# A nanobody against arginine decarboxylase, mutant by mutant

The target is arginine decarboxylase from Halobacteriales: MLECDVCRDRQFTVIRIVWGTGRASTPKASFDVALAAANVHQYNLRRLSSVIPAGVTVEEVGRAPDLGPTGGALDAVLARQTSQPGTRAAAGLAWARGDDGTGIFYEEEHHDPATVRERLAAGIERGCELRGIDATSPDTCVVTADPEPEAYTTAVAAAVYGESERLC

The starting nanobody, numbered sequentially along its chain, is: QVQLQESGGGLVQPGGSLRLSCTASESIKNLVSMGWYRQISGKERELVARILIAFNTKDYSDSVKGRFTITRDNTKNTVYLQMNSLKRGDTAVYYCNAKFFEDQELQEIWGQGTQVTVSS

Predicted complex (target, then binder):
């Protein structure tokens, strides 16, 4: 009875743009460090495709505040690049909103940040065209992890939807 | 079919300047990027500078940052590359490039190239 009420009708008003970089001796550990830099390493991330609902704000915060219980689900659009030792990693997002307040994210990753930026530009142009969005000034966020000769490097950029939800 | 026409290449001494221009034969609908690549003899073609239309931002390779400036004149369908403090290592064929959507497919077109030679 009470458990059903706790799980029902959670609303959120904000999508947070977070980002981080990480370096470690293994690929997974470098990703974990990058998530920790964004303060989202304690959640189970569920990847969303890309749609922005009306009525929410998008805030670029870099590092998330405490978003709820450890081990809970956190919905996100995620860009992630893990690169071999000695190679850069870049990850980024672009987004745009239509007049009705709905919108779209595009995510891209590559070892070359210029490639990420161009792919985001192409993606958001296509995404807006498909949706009839007349976006004259889309937004973007690209993060780059500098190469480290003897470590894997990871760059992440994520759009985090609301807060962590317990996995019932 | 859109064509790109470059001009402004030539011979210049180290430390000198050149200005390249690239004019599209007509306005490009759904333009994604427009800019310059170069091919140094014996090497792969590499990005020099480009404008990303959606974000109104510019990319420069590390080797030219601070020395080269790209600008765009929308009224003339033209991009310019101002090249200052030229070095012998800048000797290359410089190509104009544009990427745009046509019929929902990403298209890429190139100019024919203009030679820049930096020599004493």
């Amino acid at each position: 009875m009470l458990e059903c009420d706790v799980c029902r009708d959670r609303q959120f008003t904000v999508i947070r743009i977070v980002w981080g970089t990480g370096r470690a001796s293994t690929p997974k550990a470098s990703f974990d460090v990058a998530l920790a830099a964004a303060n989202v390493h304690q959640y189970n991330l569920r990847r969303l495709s890309s749609v922005i609902p009306a009525g929410v704000t998008v805030e670029e915060v870099g590092r998330a505040p405490d978003l709820g219980p450890t081990g809970g689900a956190l919905d996100a659009v995620l860009a992630r690049q893990t690169s071999q030792p000695g190679t850069r990693a870049a990850a980024g997002l672009a987004w745009a909103r239509g007049d009705d307040g709905t919108g779209i994210f595009y995510e891209e990753e590559h070892h070359d940040p210029a490639t990420v930026r161009e792919r985001l530009a192409a993606g958001i142009e296509r995404g807006c065209e498909l949706r009839g969005i007349d976006a004259t000034s889309p937004d973007t966020c690209v993060v780059t992890a500098d190469p480290e000769p003897e470590a894997y490097t990871t760059a992440v950029a994520a759009a985090v939807y609301g807060e962590s939800e317990r996995l019932c | 079919q859109v064509q790109l026409q470059e001009s402004g290449g030539g011979l210049v001494q180290p430390g000198g300047s050149l200005r390249l221009s690239c004019t599209a034969s007509e306005s490009i609908k759904n333009l994604v990027s427009m800019g310059w690549y170069r091919q140094i003899s014996g090497k792969e073609r590499e990005l020099v500078a480009r404008i990303l239309i959606a974000f109104n931002t510019k990319d420069y390779s590390d080797s030219v940052k601070g020395r080269f400036t790209i600008t765009r004149d929308n009224t003339k369908n033209t991009v310019y590359l101002q090249m200052n403090s030229l070095k012998r290592g800048d000797t290359a064929v410089y190509y104009c490039n544009a990427k745009f959507f046509e019929d929902q497919e990403l298209q890429e077109i190139w100019g024919q190239g203009t030679q820049v030679t930096v020599s004493s």

None of these binders has been made or assayed; all structures and binding effects are predictions.

## Contacts along the target helix

The first mutant has leucine in place of Arg50, in the binder's CDR2. The arginine lies against target Glu118, forms a salt bridge with it, and hydrogen-bonds to the backbone of target Ala114. The mutant ranks lower than the starting design, which remains the reference, meaning the best design so far and the parent of each new mutant. Leucine still touches Glu118 but cannot supply either polar interaction, which probably explains the loss. Binder Phe101 also loses contact with target Glu125 and Arg126.

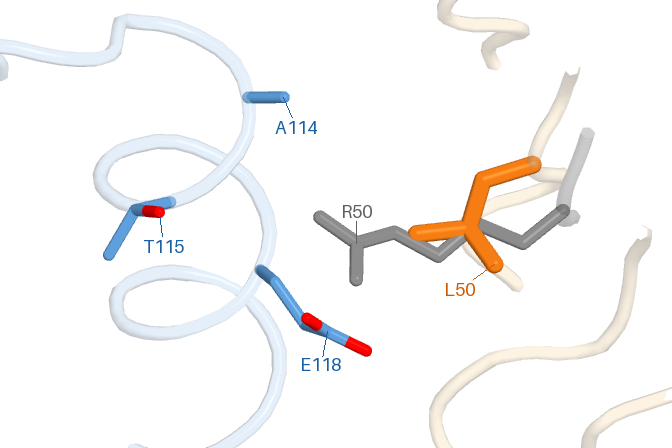
Leucine in place of Arg50 near target Ala114 and Glu118, with the old side chain gray, the new one orange and target residues blue. In every panel, a dashed line is a polar contact in that particular model; a bond that most other predictions lack is treated as absent in the text.

Next come threonine in place of Ser33 and tyrosine in place of Phe55. Ser33, in CDR1, hydrogen-bonds to target Glu118. Phe55, in CDR2, covers a largely nonpolar patch of target Ala94, Leu120, Ala121, Ile124, Pro138 and Thr140. The pair is predicted to be severely damaging, and no reliable bound arrangement emerges. Tyrosine's hydroxyl may be costly to bury, or threonine's methyl may crowd the hydrogen bond.

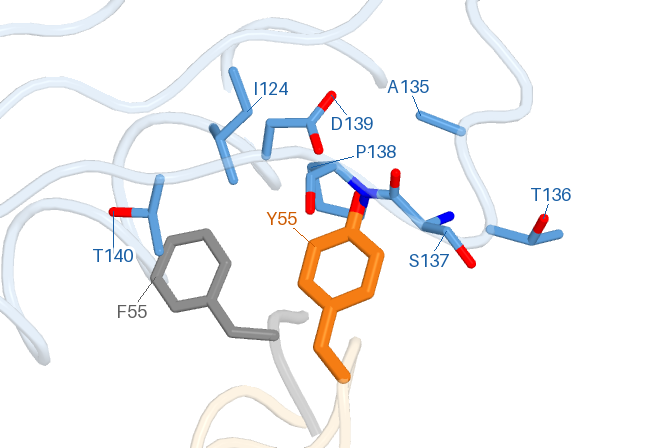
Tyrosine in place of Phe55, overlaid on the reference pose near target Ile124, Pro138 and Thr140.

Another mutant combines proline in place of Leu31, arginine in place of Glu102 and proline in place of Gln104. Of these, only Gln104 in CDR3 reaches the target, grazing its Arg126. Predicted affinity is lower. Contacts at the substituted sites are unchanged, but binder Ser33 loses its hydrogen bond to target Glu118. Proline restricts the backbone, so Pro31 may distort CDR1 near that serine.

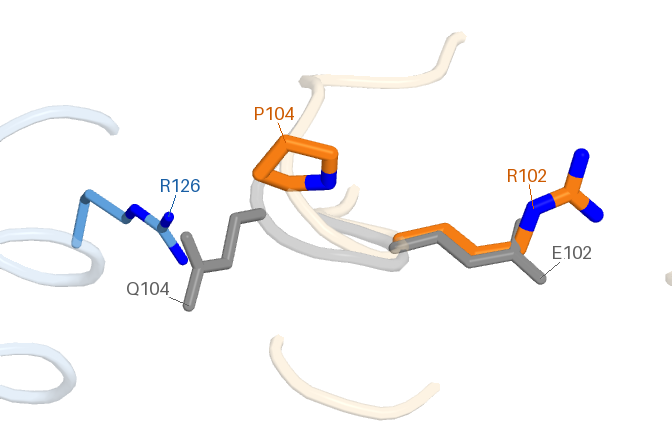
Proline in place of Gln104 and arginine in place of Glu102, with target Arg126.

Back in CDR2, isoleucine in place of Ala54 accompanies serine in place of Thr57. Ala54 touches only target Ala121, and Thr57 has no lasting contact. This mutant ranks higher and becomes the reference, carrying both substitutions forward. Ile54 keeps Ala121 and extends to target Ile124, Glu125 and Pro138, while Ser57 stays out of the interface. Better filling of the space between the target's helix and loop is the likely reason, although the substitutions are not tested separately.

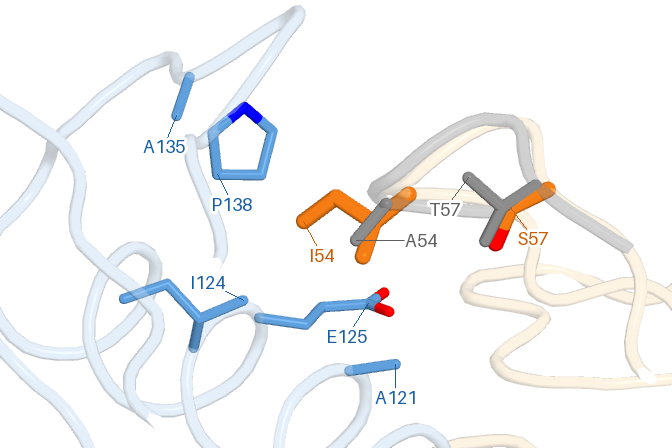
Isoleucine in place of Ala54 and serine in place of Thr57, with target Ala121, Ile124, Glu125 and Pro138.

The following mutant has threonine in place of Val32, methionine in place of Ile54 and leucine in place of Phe55. Val32 rests on target Ala121 and Ala122, while the other two share the surface around target Ile124 and Pro138. It ranks far below the reference, and its position on the target is uncertain. Added polarity at 32, flexibility at 54 and loss of the ring at 55 could each loosen the nonpolar fit.

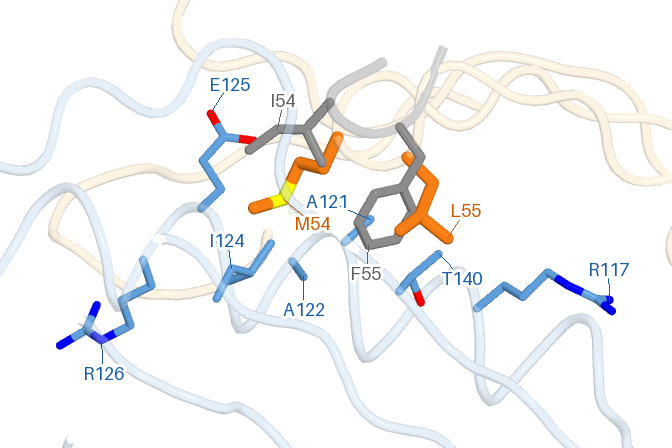
Leucine in place of Phe55 and methionine in place of Ile54, overlaid on the reference pose near target Ala121, Ile124 and Glu125.

Glutamate in place of Asp59 lengthens a CDR2 side chain that touches target Ala114 and forms a salt bridge with target Arg117. Predicted affinity is much lower. Glu59 keeps the bridge and lies against Arg117, but leaves Ala114. The extra methylene may strain the pairing, though so modest a change in contacts hardly explains so large a drop.

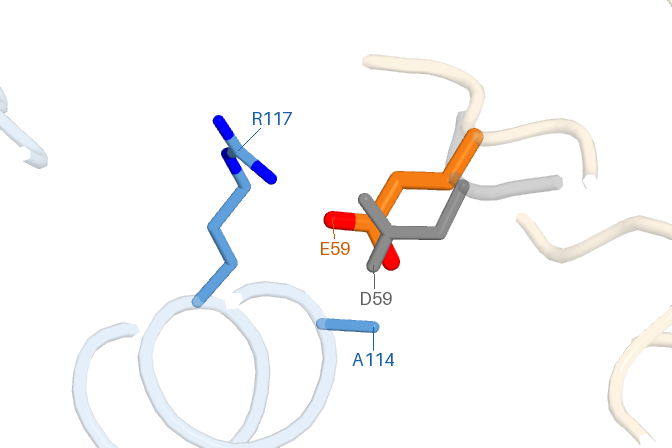
Glutamate in place of Asp59, beside target Ala114 and Arg117.

## The nonpolar patch and its rim

Tryptophan in place of Phe55 enlarges the ring on the nonpolar patch, and comes with valine in place of Leu106, a CDR3 residue that brushes target Ala122. Together they are predicted to be strongly damaging. Trp55 gains a hydrogen bond to the backbone of target Pro138 but no longer packs against that residue or target Ile124. Binder Ile54 loses Ile124 too, while Val106 keeps its faint contact. The larger ring seems to disrupt more packing than its hydrogen bond repays.

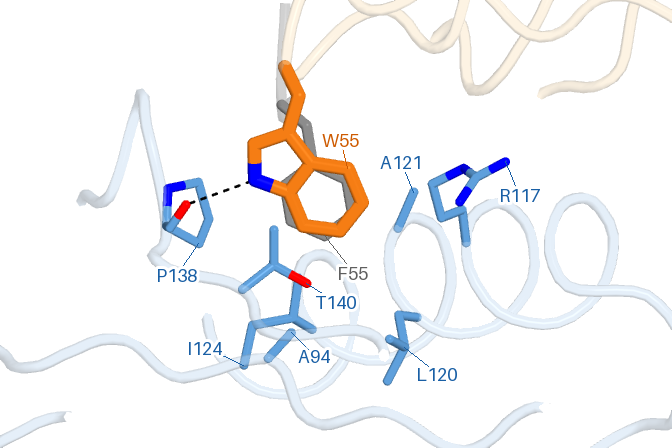
Tryptophan in place of Phe55, among target Ala94, Leu120, Ile124 and Pro138.

Methionine in place of Leu106 changes that light contact with target Ala122 on its own. The mutant ranks lower. Methionine touches Ala122 just as faintly, so the contacts offer no explanation. The result does caution against blaming the previous loss entirely on tryptophan.

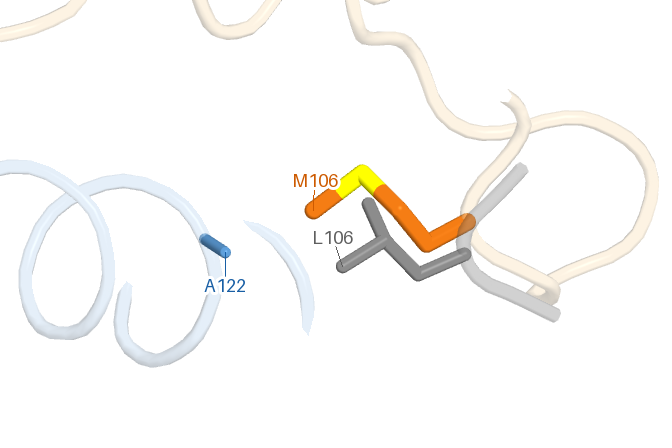
Methionine in place of Leu106, near target Ala122.

The next pair is tyrosine in place of Asn30 and tyrosine in place of Phe55. Asn30, in CDR1, only skims target Glu125, while Phe55 occupies the nonpolar patch. Predicted affinity falls sharply, and the complex cannot be modelled with confidence. Both mutants containing Tyr55 behave this way, which suggests that the patch disfavors the hydroxyl, although each carries another substitution.

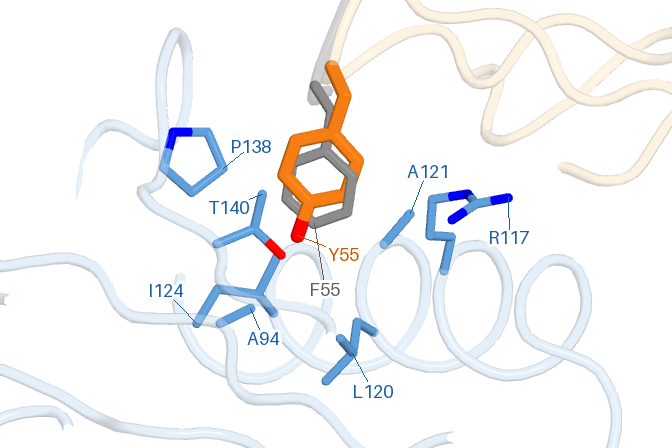
Tyrosine in place of Phe55, with target Ala94, Leu120, Ile124 and Pro138.

## Around target Glu118

Here tryptophan in place of Arg50 joins alanine in place of Ile54. The arginine engages target Ala114 and Glu118, and the isoleucine spans target Ala121, Ile124, Glu125 and Pro138. The mutant ranks far lower and has no dependable pose. Since the starting design docks with Ala54, a bulky, uncharged ring at 50 is the stronger suspect, perhaps compounded by the smaller side chain at 54.

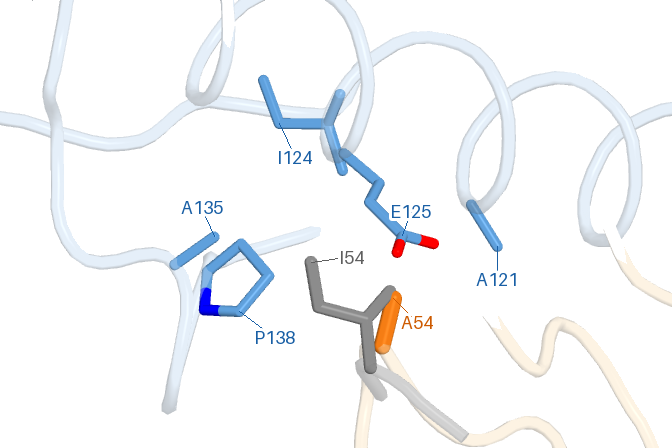
Alanine in place of Ile54, near target Ala121, Ile124, Glu125 and Pro138.

Glycine in place of Arg50 removes the side chain that reaches target Ala114 and Glu118. This is predicted to be highly damaging, and Gly50 makes no consistent contact. Leucine, which at least touches Glu118, costs less against its own reference, so both the bulk and the polar tip of arginine probably matter.

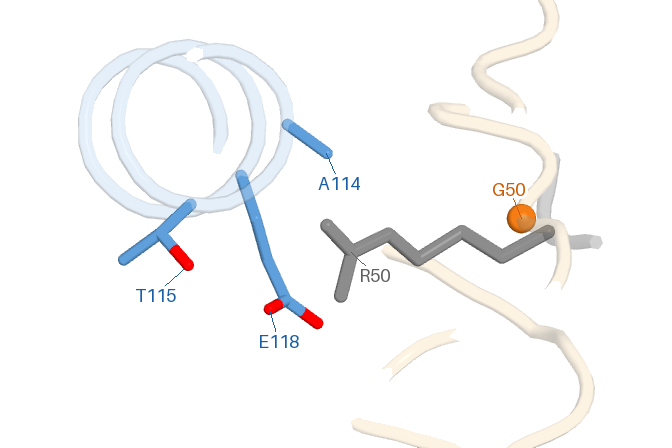
Glycine in place of Arg50, with target Ala114, Thr115 and Glu118.

## The periphery of CDR2 and CDR3

One mutant brings alanine in place of Lys58, arginine in place of Glu102 and valine in place of Gln107. None of these residues is in steady contact with the target. Predicted affinity is higher, and all three substitutions enter the reference. The new side chains also stay clear of the target, so contacts do not explain the gain. Altered loop preferences or overall charge may contribute, but no single substitution can be credited.

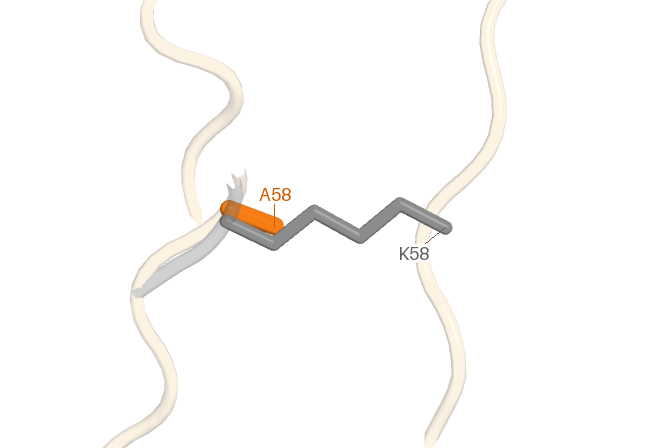
Alanine in place of Lys58, with no target residue close enough to show.

Proline in place of Gln104 now appears alone, in a reference where the glutamine rests against target Arg126. It is predicted to be tolerated, ranking about level, and the reference keeps Gln104. Proline only grazes Arg126, suggesting that this packing contributes little. With Arg102 also accommodated, Pro31 becomes the likeliest cause of the loss in the earlier double-proline mutant, though the backgrounds differ.

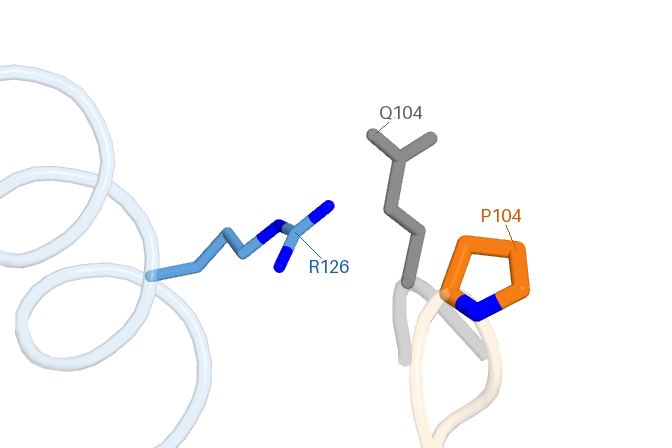
Proline in place of Gln104, beside target Arg126.

## CDR1 and CDR2 across the helix face

Phenylalanine in place of Leu31 comes with glutamate in place of Phe55 and asparagine in place of Asp59. In this reference Leu31 brushes target Glu125, Phe55 covers the nonpolar patch, and Asp59 touches target Ala114 and Arg117, pairing with the latter's charge. The mutant ranks much lower, with no trustworthy placement on the target. Putting a charge on the nonpolar patch and removing one from a salt bridge are both plausible causes.

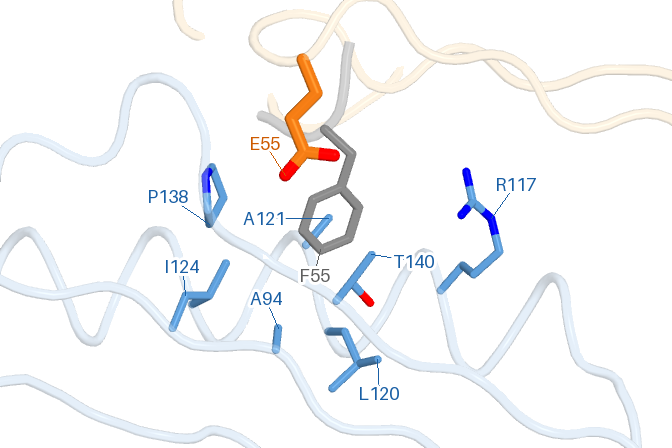
Glutamate in place of Phe55, overlaid on the reference pose near target Leu120, Ile124 and Pro138.

A mutant confined to CDR2 has serine in place of Arg50, phenylalanine in place of Leu52 and leucine in place of Phe55. Arg50 pairs with target Glu118, Leu52 lies over target Arg117, Glu118 and Ala121, and Phe55 fills the adjoining patch. The combination is predicted to be very damaging and yields no convincing complex. Serine cannot form the salt bridge, and exchanging the hydrophobic shapes probably spoils their fit.

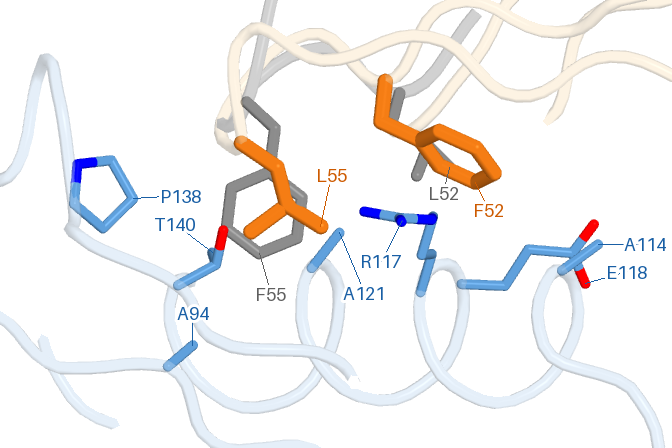
Leucine in place of Phe55 and phenylalanine in place of Leu52, with target Arg117, Glu118, Ala121 and Pro138.

Leucine in place of Ile54 moves a branch point in the side chain that meets target Ala121, Ile124, Glu125 and Pro138. Predicted affinity is lower. Leu54 retains only Glu125 and Pro138, and binder Leu52 also loses Ala121. Because these isomers match in size, shape is the likely cause: isoleucine branches nearer the backbone, apparently where this surface needs filling.

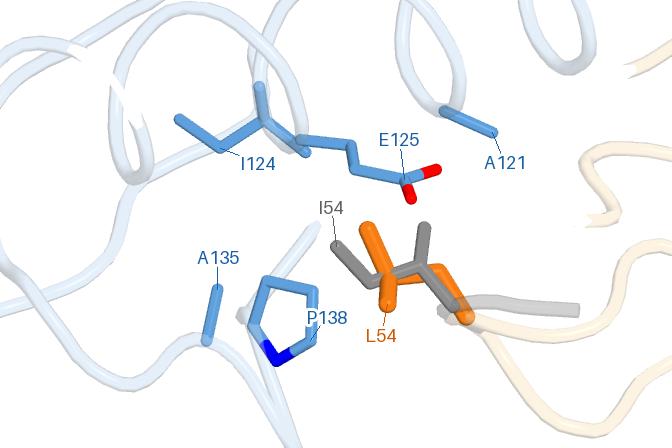
Leucine in place of Ile54, among target Ala121, Ile124, Glu125 and Pro138.

Arginine in place of Asn30 changes the CDR1 residue that just reaches target Glu125. The substitution is predicted to be advantageous and joins the reference. Arg30 lies against target Glu125 and Glu129 and forms a salt bridge with Glu125, so its length and positive charge appear to suit this acidic stretch of helix. Binder Phe101 also gains contact with Glu125, and binder Gln104 trades its packing against target Arg126 for a backbone hydrogen bond.

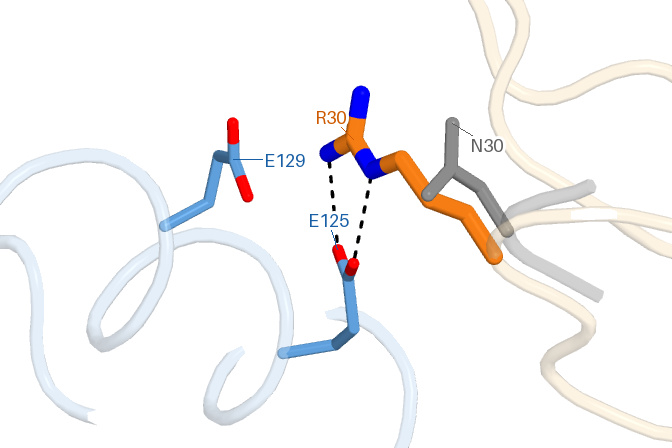
Arginine in place of Asn30, beside target Glu125 and Glu129.

Lysine in place of Leu52 puts a positive charge at the position covering target Arg117, Glu118 and Ala121. The mutant ranks far lower, and no well-defined bound structure results. Although Glu118 is acidic, binder Arg50 and Lys99 already pair with it. Another cation would probably be crowded among them and Arg117, while giving up leucine's compact nonpolar fit.

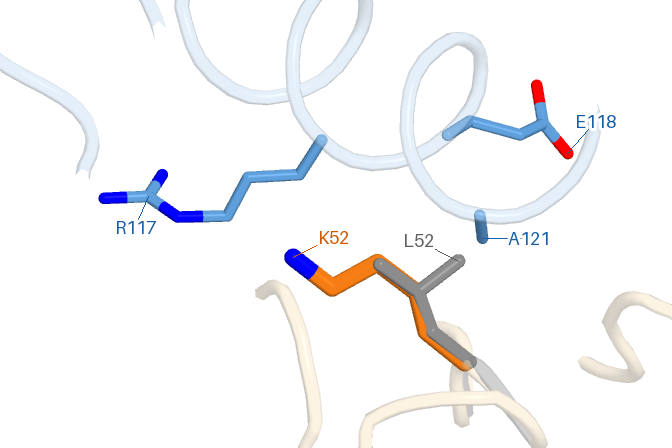
Lysine in place of Leu52, overlaid on the reference pose near target Arg117, Glu118 and Ala121.

## The interface as a whole

The best design overall is the reference that gains Arg30: QVQLQESGGGLVQPGGSLRLSCTASESIKRLVSMGWYRQISGKERELVARILIIFNSADYSDSVKGRFTITRDNTKNTVYLQMNSLKRGDTAVYYCNAKFFRDQELVEIWGQGTQVTVSS

It differs from the start by Arg30, Ile54, Ser57, Ala58, Arg102 and Val107. It ranks far higher than the starting nanobody, and its interface is predicted with confidence.

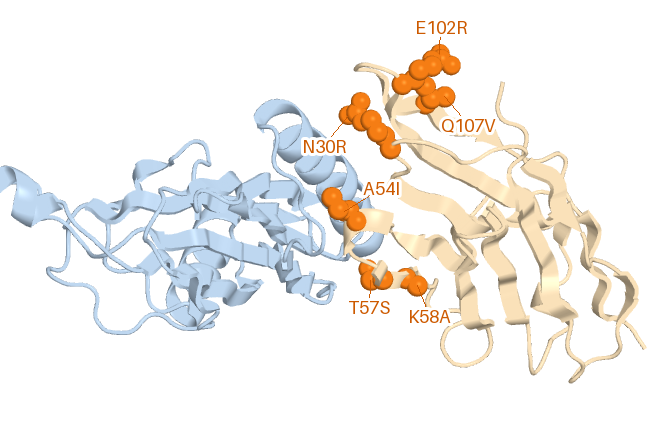
The final complex, with the target pale blue, the binder pale orange and side chains that differ from the start as orange spheres.

The predictions favor a binder that covers the target helix with closely fitted nonpolar side chains and matches the charges on either side. Binder Val32, Leu52, Ile54 and Phe55 surround target Ala121, with Ile54 and Phe55 extending to target Ile124 and Pro138. Position 52 prefers leucine to lysine, and position 54 prefers isoleucine to leucine. Every mutant that replaces Phe55 ranks far lower, although none changes it alone.

Toward one end of the helix, the favored residues are arginine at 50 for target Glu118 and the short aspartate at 59 for target Arg117. Binder Ser33 and Lys99 add polar contacts to Glu118. Toward the other end, arginine at 30 reaches target Glu125 and Glu129, while binder Phe101 lies over target Ala122, Glu125 and Arg126. Lys99 and Phe101 are never varied, so their roles rest on modelled contacts alone.

The predictions argue against adding charge to the nonpolar center, removing the salt bridges, or assuming that a conservative substitution is harmless. The periphery offers more freedom, but even a lightly engaged residue such as binder Leu106 can shift predicted affinity.